# Mutating a minibinder against NAD(+) synthetase

Our target was bacterial NH(3)-dependent NAD(+) synthetase.

Target sequence: MKPQNLHFDYGLVEAILVPFIRNEIRKFGFGSVVLGLSGGIDSAVVCELAVRALGVENVLALMMPYKTSSQESLDHAELMVDRLGIRYEIMPVTEVVDAFFATRPDASRLRRGNVMARSRMLCLYDVSARDGCLVLGTSNKTELMLGYGTMFGDMASAVNPIGDLYKTQIFGLARHLGIPAPLIDKPPSADLWEGQSDEADLGFSYEEVDQLLYMMLEERMDRDAILAEGIDSAFYQRVRSMVVRNQYKRMMPVIAKLSSRTPGIDFRYARDWQEVR

Starting binder: NEDVVQLWLEYQDNLKLDSEEADRRFIRRVEEFVEKYGLGDIDPTDGDPNLSEIEYYQRLAIKAVHRFLLPQ

Predicted structure:
């Protein structure tokens, strides 16, 4: 049996997320954003929402290929640029990444993926400083809950409009927004090496994991109730383990709370601090 | 539904600002919304006995929004 309501009213989701982006960007005197445009569906959705929130002239897309990045990913990123009429820049990360590993030739795929993601973060935050703009995040709820991302890499952003949407919901939102079919139909990939697929790496589909996450997190079902719905026990245990083990990626940094006004936890500034006088 | 969008935007603002007047206004707004849409069955506590009054209403607001996000 599946959950009754994984999908949202995506018209309402858009009606919330567009002013969210506008308000968060403008709250502290910014007017424009930069984001990584990978040719994947998550960045396409965020890019579309950013244009609807801020206007074409206030959105910059960075395409940050590595030598193993597919031409298909670049072509799909260009589909979004053409669709939206936004500015973009191509900032290859090949030389930075290869220089880093020149003296580290035996580095694992994990280490190489992390440096690639952090090199892209480097590019985004340099542009943020150059142009006086904020970085938009493109990590979805499924990735955040599973820890399927790089700390201070693709998980780093100033504002993340889609972090509370499961991957399945991203597809629903993308269809509502009219995202081009090639991006919707493309299998999810982090594009870390030739032939990489998220679902092959995870050992299950996003639809399968999102159904389980929904039972665990939204319906708050216990183990026995979840298994009674026909969920495989090993699948349940693997997903639960990923969620628990990766908590540190979702709560950063962990601060030793010694006061009632702790940064990032319960410090809230008085209203008059936002007024520039 | 513009009521829902407005409630959500006020919720987001309340997470970052500390004003006694703003909190009272927000609480009143949430109470009016819950009454208007018949949402008195929402339990924002999730069994946590240590919620402050403002935390209670912040959770009530987001749970109310979530109910509208679900298809009818």
């Amino acid at each position: 049996m599946k959950p009754q309501n994984l999908h949202f009213d995506y018209g309402l989701v858009e009606a919330i997320l567009v002013p969210f982006i506008r308000n968060e960007i403008r709250k502290f005197g910014f007017g424009s954003v930069v984001l990584g445009l990978s040719g994947g569906i998550d960045s396409a959705v965020v890019c579309e929402l950013a244009v609807r929130a801020l206007g074409v002239e206030n959105v910059l897309a960075l395409m940050m290929p590595y030598k193993t990045s597919s031409q298909e990913s670049l072509d799909h990123a260009e589909l979004m640029v053409d669709r939206l009429g936004i500015r973009y820049e191509i900032m290859p990360v090949t030389e930075v990444v290869d220089a880093f590993f020149a003296t580290r030739p035996d580095a694992s795929r994990l280490r190489r993926g992390n440096v690639m993601a952090r090199s892209r973060m480097l590019c985004l935050y340099d542009v943020s400083a150059r142009d006086g703009c904020l970085v938009l995040g493109t990590s979805n709820k499924t990735e955040l809950m599973l820890g399927y991302g790089t700390m201070f890499g693709d998980m780093a952003s100033a504002v993340n409009p889609i972090g509370d949407l499961y991957k399945t919901q991203i597809f629903g939102l993308a269809r509502h927004l009219g995202i081009p079919a090639p991006l919707i139909d493309k299998p999810p990939s982090a594009d870390l090496w030739e032939g990489q697929s998220d679902e092959a790496d995870l050992g299950f589909s996003y639809e399968e994991v999102d159904q389980l996450l929904y039972m665990m997190l939204e319906e708050r079902m216990d183990r026995d109730a979840i298994l009674a719905e026909g969920i495989d026990s090993a699948f349940y245990q693997r997903v639960r383990s990923m969620v628990v083990r990766n908590q540190y990626k979702r709560m950063m940094p962990v601060i030793a709370k010694l006061s009632s006004r702790t940064p990032g936890i319960d410090f809230r500034y008085a209203r008059d601090w936002q007024e520039v006088r | 539904n513009e009521d829902v969008v407005q409630l959500w935007l006020e919720y987001q603002d309340n997470l970052k600002l500390d004003s006694e007047e703003a909190d009272r206004r927000f609480i009143r707004r949430v109470e009016e919304f819950v009454e208007k849409y018949g949402l008195g069955d929402i339990d924002p506590t999730d069994g946590d006995p240590n919620l402050s009054e403002i935390e209670y209403y912040q959770r009530l607001a987001i749970k109310a929004v979530h109910r509208f996000l679900l298809p009818q």

Every structure and outcome you will see was computed, and none was measured in an assay.

## 1. L15H/L17F

With L15H/L17F in the binder, the complex was predicted to be about as stable as before.

At the end of helix 1, H15 made a backbone hydrogen bond to target R268, which leucine had only grazed. In the following loop, F17 lost its own backbone bond to R268 and lay against target Y269 and R271, leaving Q274. Perhaps gains and losses cancelled. The starting design remained the incumbent.

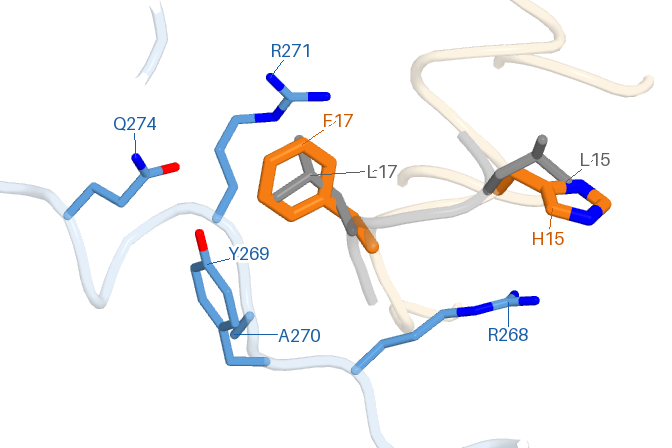
L15H/L17F near target R268, Y269 and R271, with old side chains in gray, new ones in orange and target residues in blue. The close-ups each come from a single predicted structure, whose polar contacts are dashed; only those that persist from model to model count as bonds in the text.

## 2. L70W

Predicted binding after L70W was weaker.

In the binder's tail, leucine had rested against target N5 and F8. Tryptophan also reached L6 and Y214, but binder H66 lost touch with F8. The larger ring may have disturbed its neighbors, so touching more of the target was no guarantee of improvement.

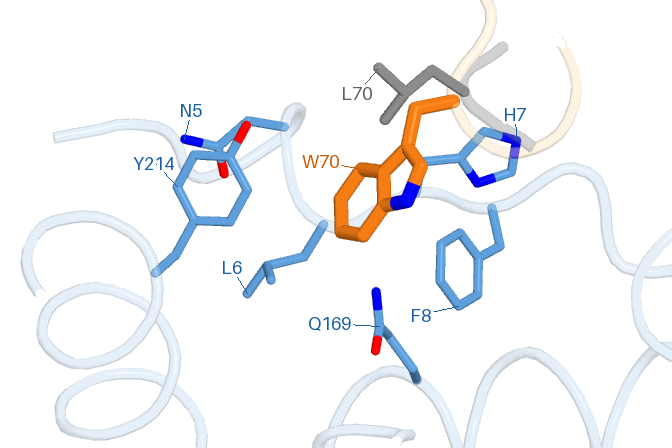
L70W beside target N5, L6, F8 and Y214.

## 3. L9Q/L69M

The computed affinity conferred by L9Q/L69M trailed the incumbent's.

In helix 1, Q9 traded a nonpolar contact with target P19 for a hydrogen bond to N23. In helix 3, M69 kept the backbone bond to target D9 and the contacts with F8 and L12, but lost V13. Methionine may have filled that greasy patch less well than leucine, though either mutation could have been responsible.

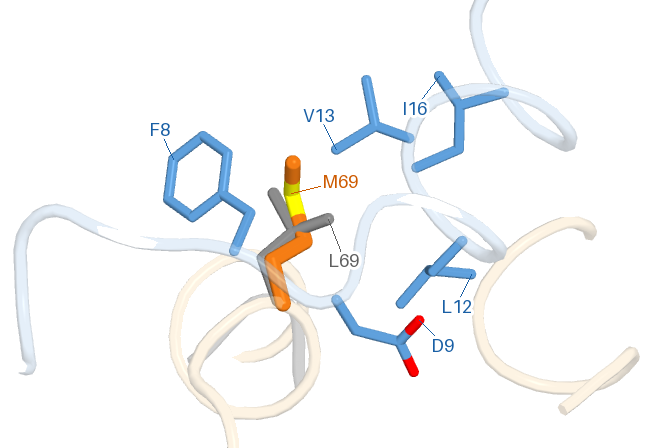
L69M among target F8, D9, L12 and V13.

## 4. K16Y/L17E

Once the binder acquired K16Y/L17E, the modelled complex was more stable.

Y16, closing helix 1, only brushed the target, much as lysine had. E17 kept the backbone bond to target R268 and added both a salt bridge to R271 and a hydrogen bond to its backbone. Binder D18 also met target Y269. An acid plausibly suited this arginine-rich stretch, but we could not divide the credit. This variant became the incumbent.

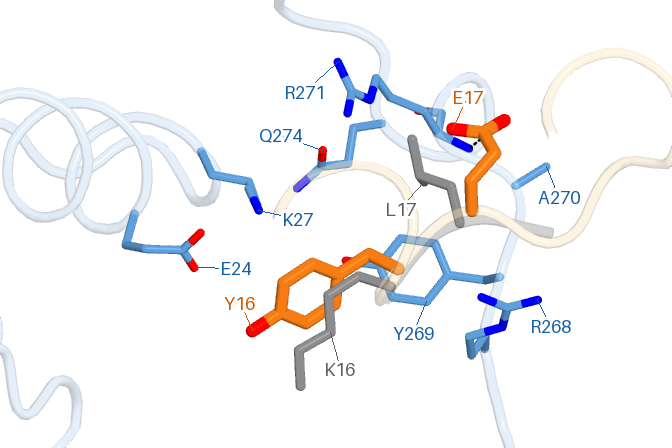
K16Y/L17E near target E24, K27, R268, Y269 and R271.

## 5. L9F/E17D

Binding after L9F/E17D was predicted to be about the same.

F9 kept target P19 and added F20. The shorter D17 lost the bonds to target R268 and R271, while binder L70 gained target L6 and Y214. Either the new packing compensated, or the glutamate's bonds mattered less than they appeared to. We kept the incumbent.

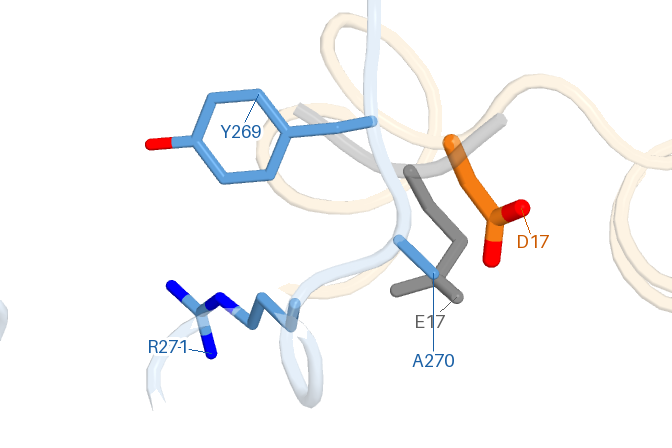
E17D near target Y269, A270 and R271.

## 6. L9Y/E17P

The predicted affinity with L9Y/E17P fell below the incumbent's.

Y9 still touched target P19. P17 leaned against target R268 without the glutamate's polar bonds, and binder D18 lost R268 and Y269. Since aspartate had shed those same bonds without a net penalty, proline's rigidity may have distorted the loop, although Y9 could also have contributed.

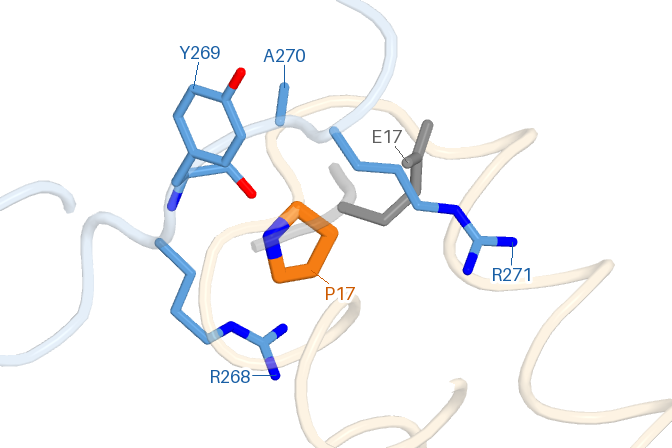
P17, from the E17P mutation, beside target R268, Y269 and R271.

## 7. N1V/Y16Q

Given N1V/Y16Q, the complex was expected to be roughly as stable as before.

At the binder's N-terminus, valine barely reached the target, like asparagine before it. Q16 replaced tyrosine's glancing contacts with hydrogen bonds to target E24 and K27. Meanwhile, backbone bonding to target R268 passed from binder N14 and E17 to L15. This looked like an even exchange, and we carried neither mutation forward.

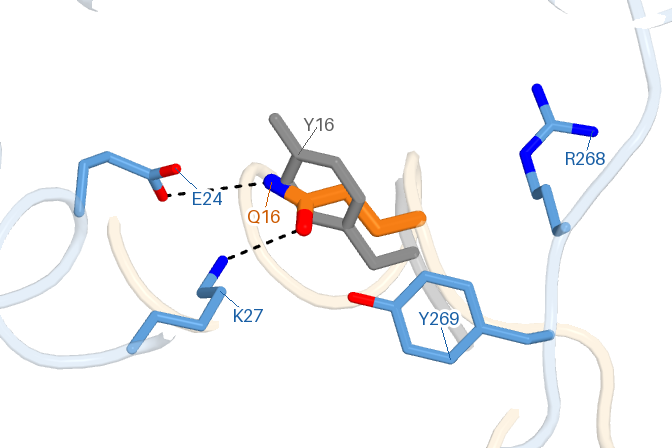
Y16Q near target E24, K27, R268 and Y269.

## 8. Q12T/Q58M

Modelled binding after Q12T/Q58M was weaker.

In helix 1, glutamine had lain against target F20, whereas T12 merely grazed E24. In helix 3, M58 lost a faint contact with target R268. Binder Y16 gained contacts with target E24 and K27, yet the loss of F20 may have outweighed them.

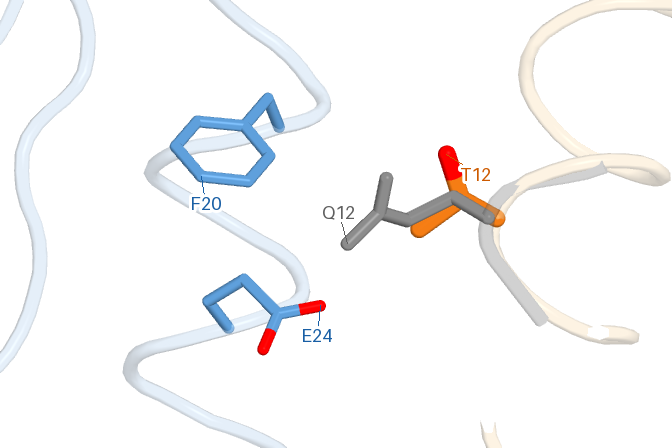
Q12T near target F20 and E24.

## 9. L9I/P71H

The computed affinity conferred by L9I/P71H roughly equalled the incumbent's.

I9 had no consistent contact with the target, suggesting that leucine's touch on P19 was dispensable. In the tail, H71 met target D9 where proline had met H7. The incumbent stayed.

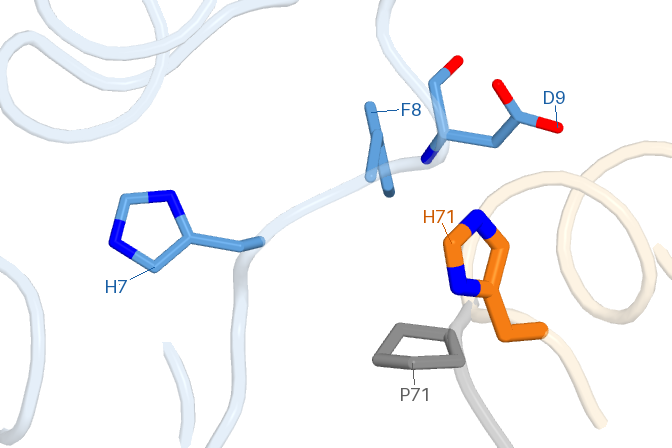
P71H near target H7, F8 and D9.

## 10. V5M/W8V

When the binder took on V5M/W8V, the predicted complex was far less stable.

Both positions lay in helix 1. M5 touched target P19 instead of A15. Tryptophan had spanned target I16 and F20, but V8 reached only I16. Removing the large ring probably left this hydrophobic surface poorly covered, though we never saw either mutation alone.

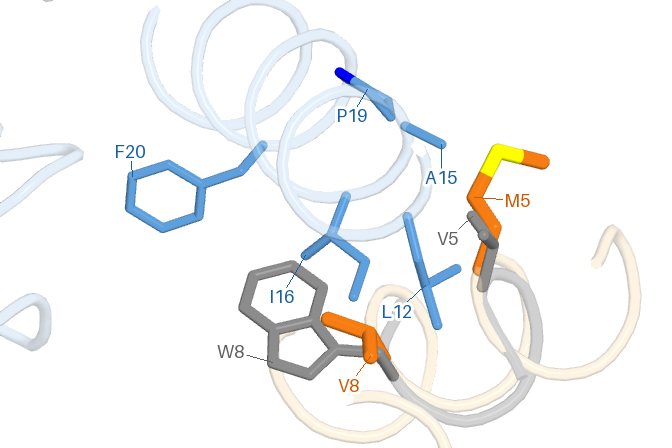
V5M/W8V facing target A15, I16, P19 and F20.

## 11. Q12I/L15S

Binding after Q12I/L15S was computed to be weaker.

Like threonine, I12 lost target F20 and only skimmed E24. S15 remained as marginal to target R268 as leucine had been. Position 12 was the likelier cause, and hydrophobicity alone had not preserved its contact with the aromatic ring.

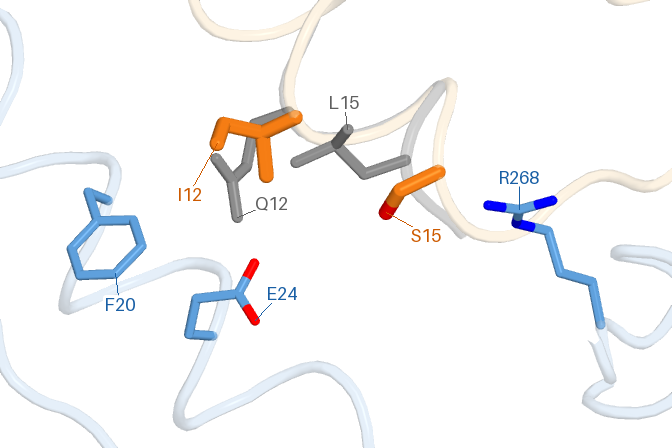
Q12I/L15S near target F20, E24 and R268.

## 12. D13Y

The expected affinity with D13Y fell short of the incumbent's.

This helix 1 aspartate had formed a salt bridge with target R271. Tyrosine kept the contact but could not pair with the charge, and binder L9 slipped off target P19. This single mutation suggested that an acid was useful here.

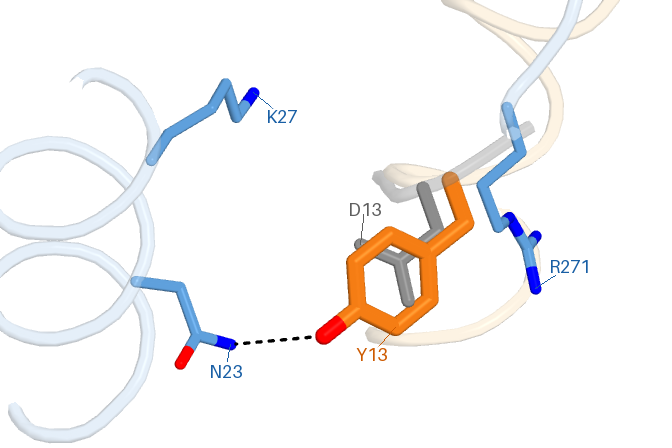
D13Y near target N23, K27 and R271.

## 13. Q12V

With Q12V, the modelled complex was less stable.

Once again target F20 was lost, leaving only a slight touch on E24, and now there was no second mutation to blame. Threonine, isoleucine and valine all branch at the beta carbon, a shape that is less comfortable in a helix and may have fitted poorly against F20.

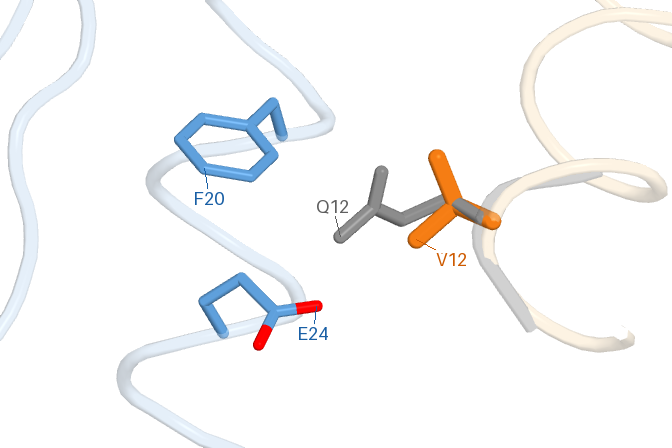
Q12V beside target F20 and E24.

## 14. W8Y/H66R

Predicted binding after W8Y/H66R was stronger.

Y8 spanned both target I16 and F20, so a smaller aromatic ring seemed sufficient. In helix 3, R66 exchanged histidine's contact with target F8 for a salt bridge to E218. That charge pair was a plausible source of the gain, though it was not isolated, and binder D13 also came close to the like-charged target E24. Both mutations entered the new incumbent.

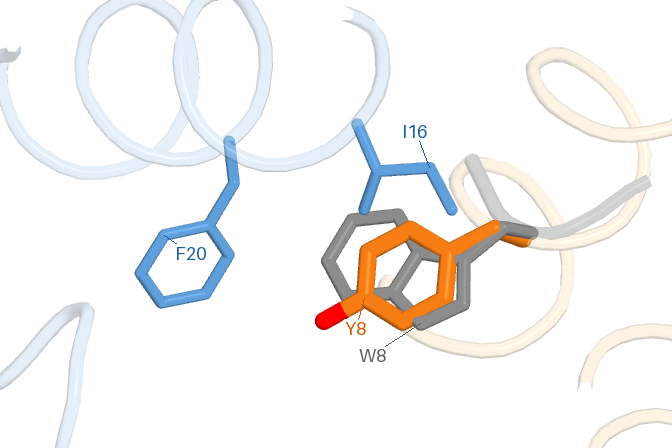
W8Y against target I16 and F20.

## 15. Q12N

The predicted affinity conferred by Q12N exceeded the incumbent's.

Asparagine held on to target F20 and added a hydrogen bond to E24. Shortening the side chain was therefore acceptable, and this amide, unbranched at the beta carbon, apparently served both the ring and the acid. The gain came even though binder R59 approached the similarly positive target R220. We carried Q12N forward.

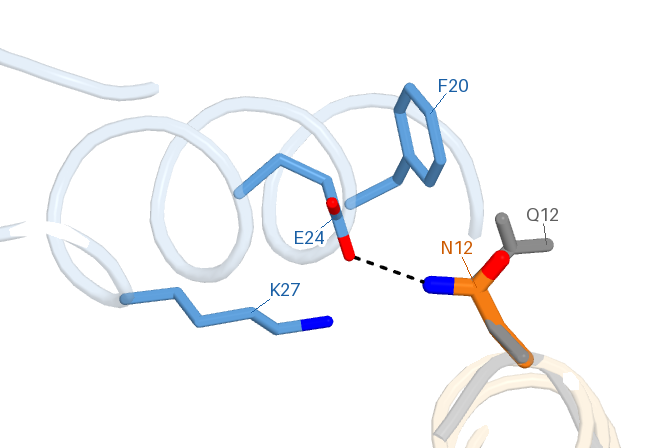
Q12N near target F20, E24 and K27.

## 16. L70Q

After the binder acquired L70Q, the complex was predicted to be about as stable as before.

Glutamine retained the tail's contact with target F8 and hydrogen-bonded to the backbone of N5. Binder R66 also reached F8, and R59 left target R220. These changes looked helpful, and the contacts did not explain why they brought no gain. The incumbent stood.

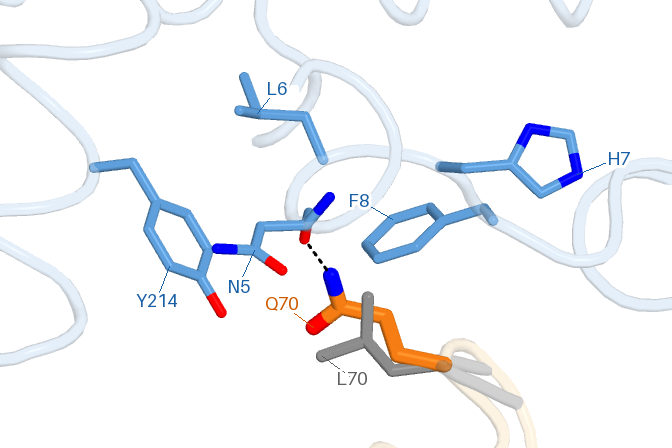
L70Q near target N5, H7 and F8.

## What this target wants from a binder

The best design carried W8Y/Q12N/K16Y/L17E/H66R. Its predicted binding was far better than the starting design's, and its interface was modelled with confidence.

Final binder: NEDVVQLYLEYNDNLYEDSEEADRRFIRRVEEFVEKYGLGDIDPTDGDPNLSEIEYYQRLAIKAVRRFLLPQ

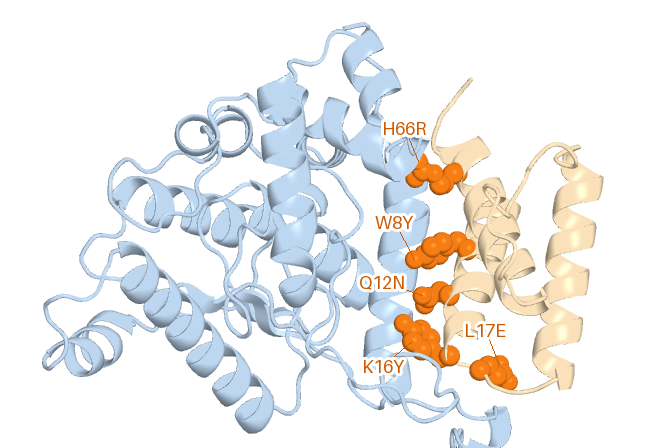
The final complex, with the target in pale blue, the binder in pale orange and the mutated side chains as orange spheres.

The predictions favored covering the target's hydrophobic surface with an aromatic ring at binder position 8, across target I16 and F20, and with leucine at 69, against target F8, L12 and V13. Binder V4 and V5 extended that cover to target L12 and A15. At position 12, they favored asparagine, which engaged both target F20 and E24.

Around this core, they favored complementary charges. In the final model, binder D13, E17, D18 and D46 paired with target K27, R271, R261 and R220, respectively, and binder R66 paired with target E218. Of these, only D13 was tested alone. The backbones of binder L15, Y16 and L69 also bonded to target R268, Y269 and D9.

The predictions argued against beta-branched residues at binder position 12, tyrosine in place of the acid at 13, and tryptophan at 70. With less certainty, because the mutations came in pairs, they also disfavored a small residue at 8, proline at 17 and methionine at 69.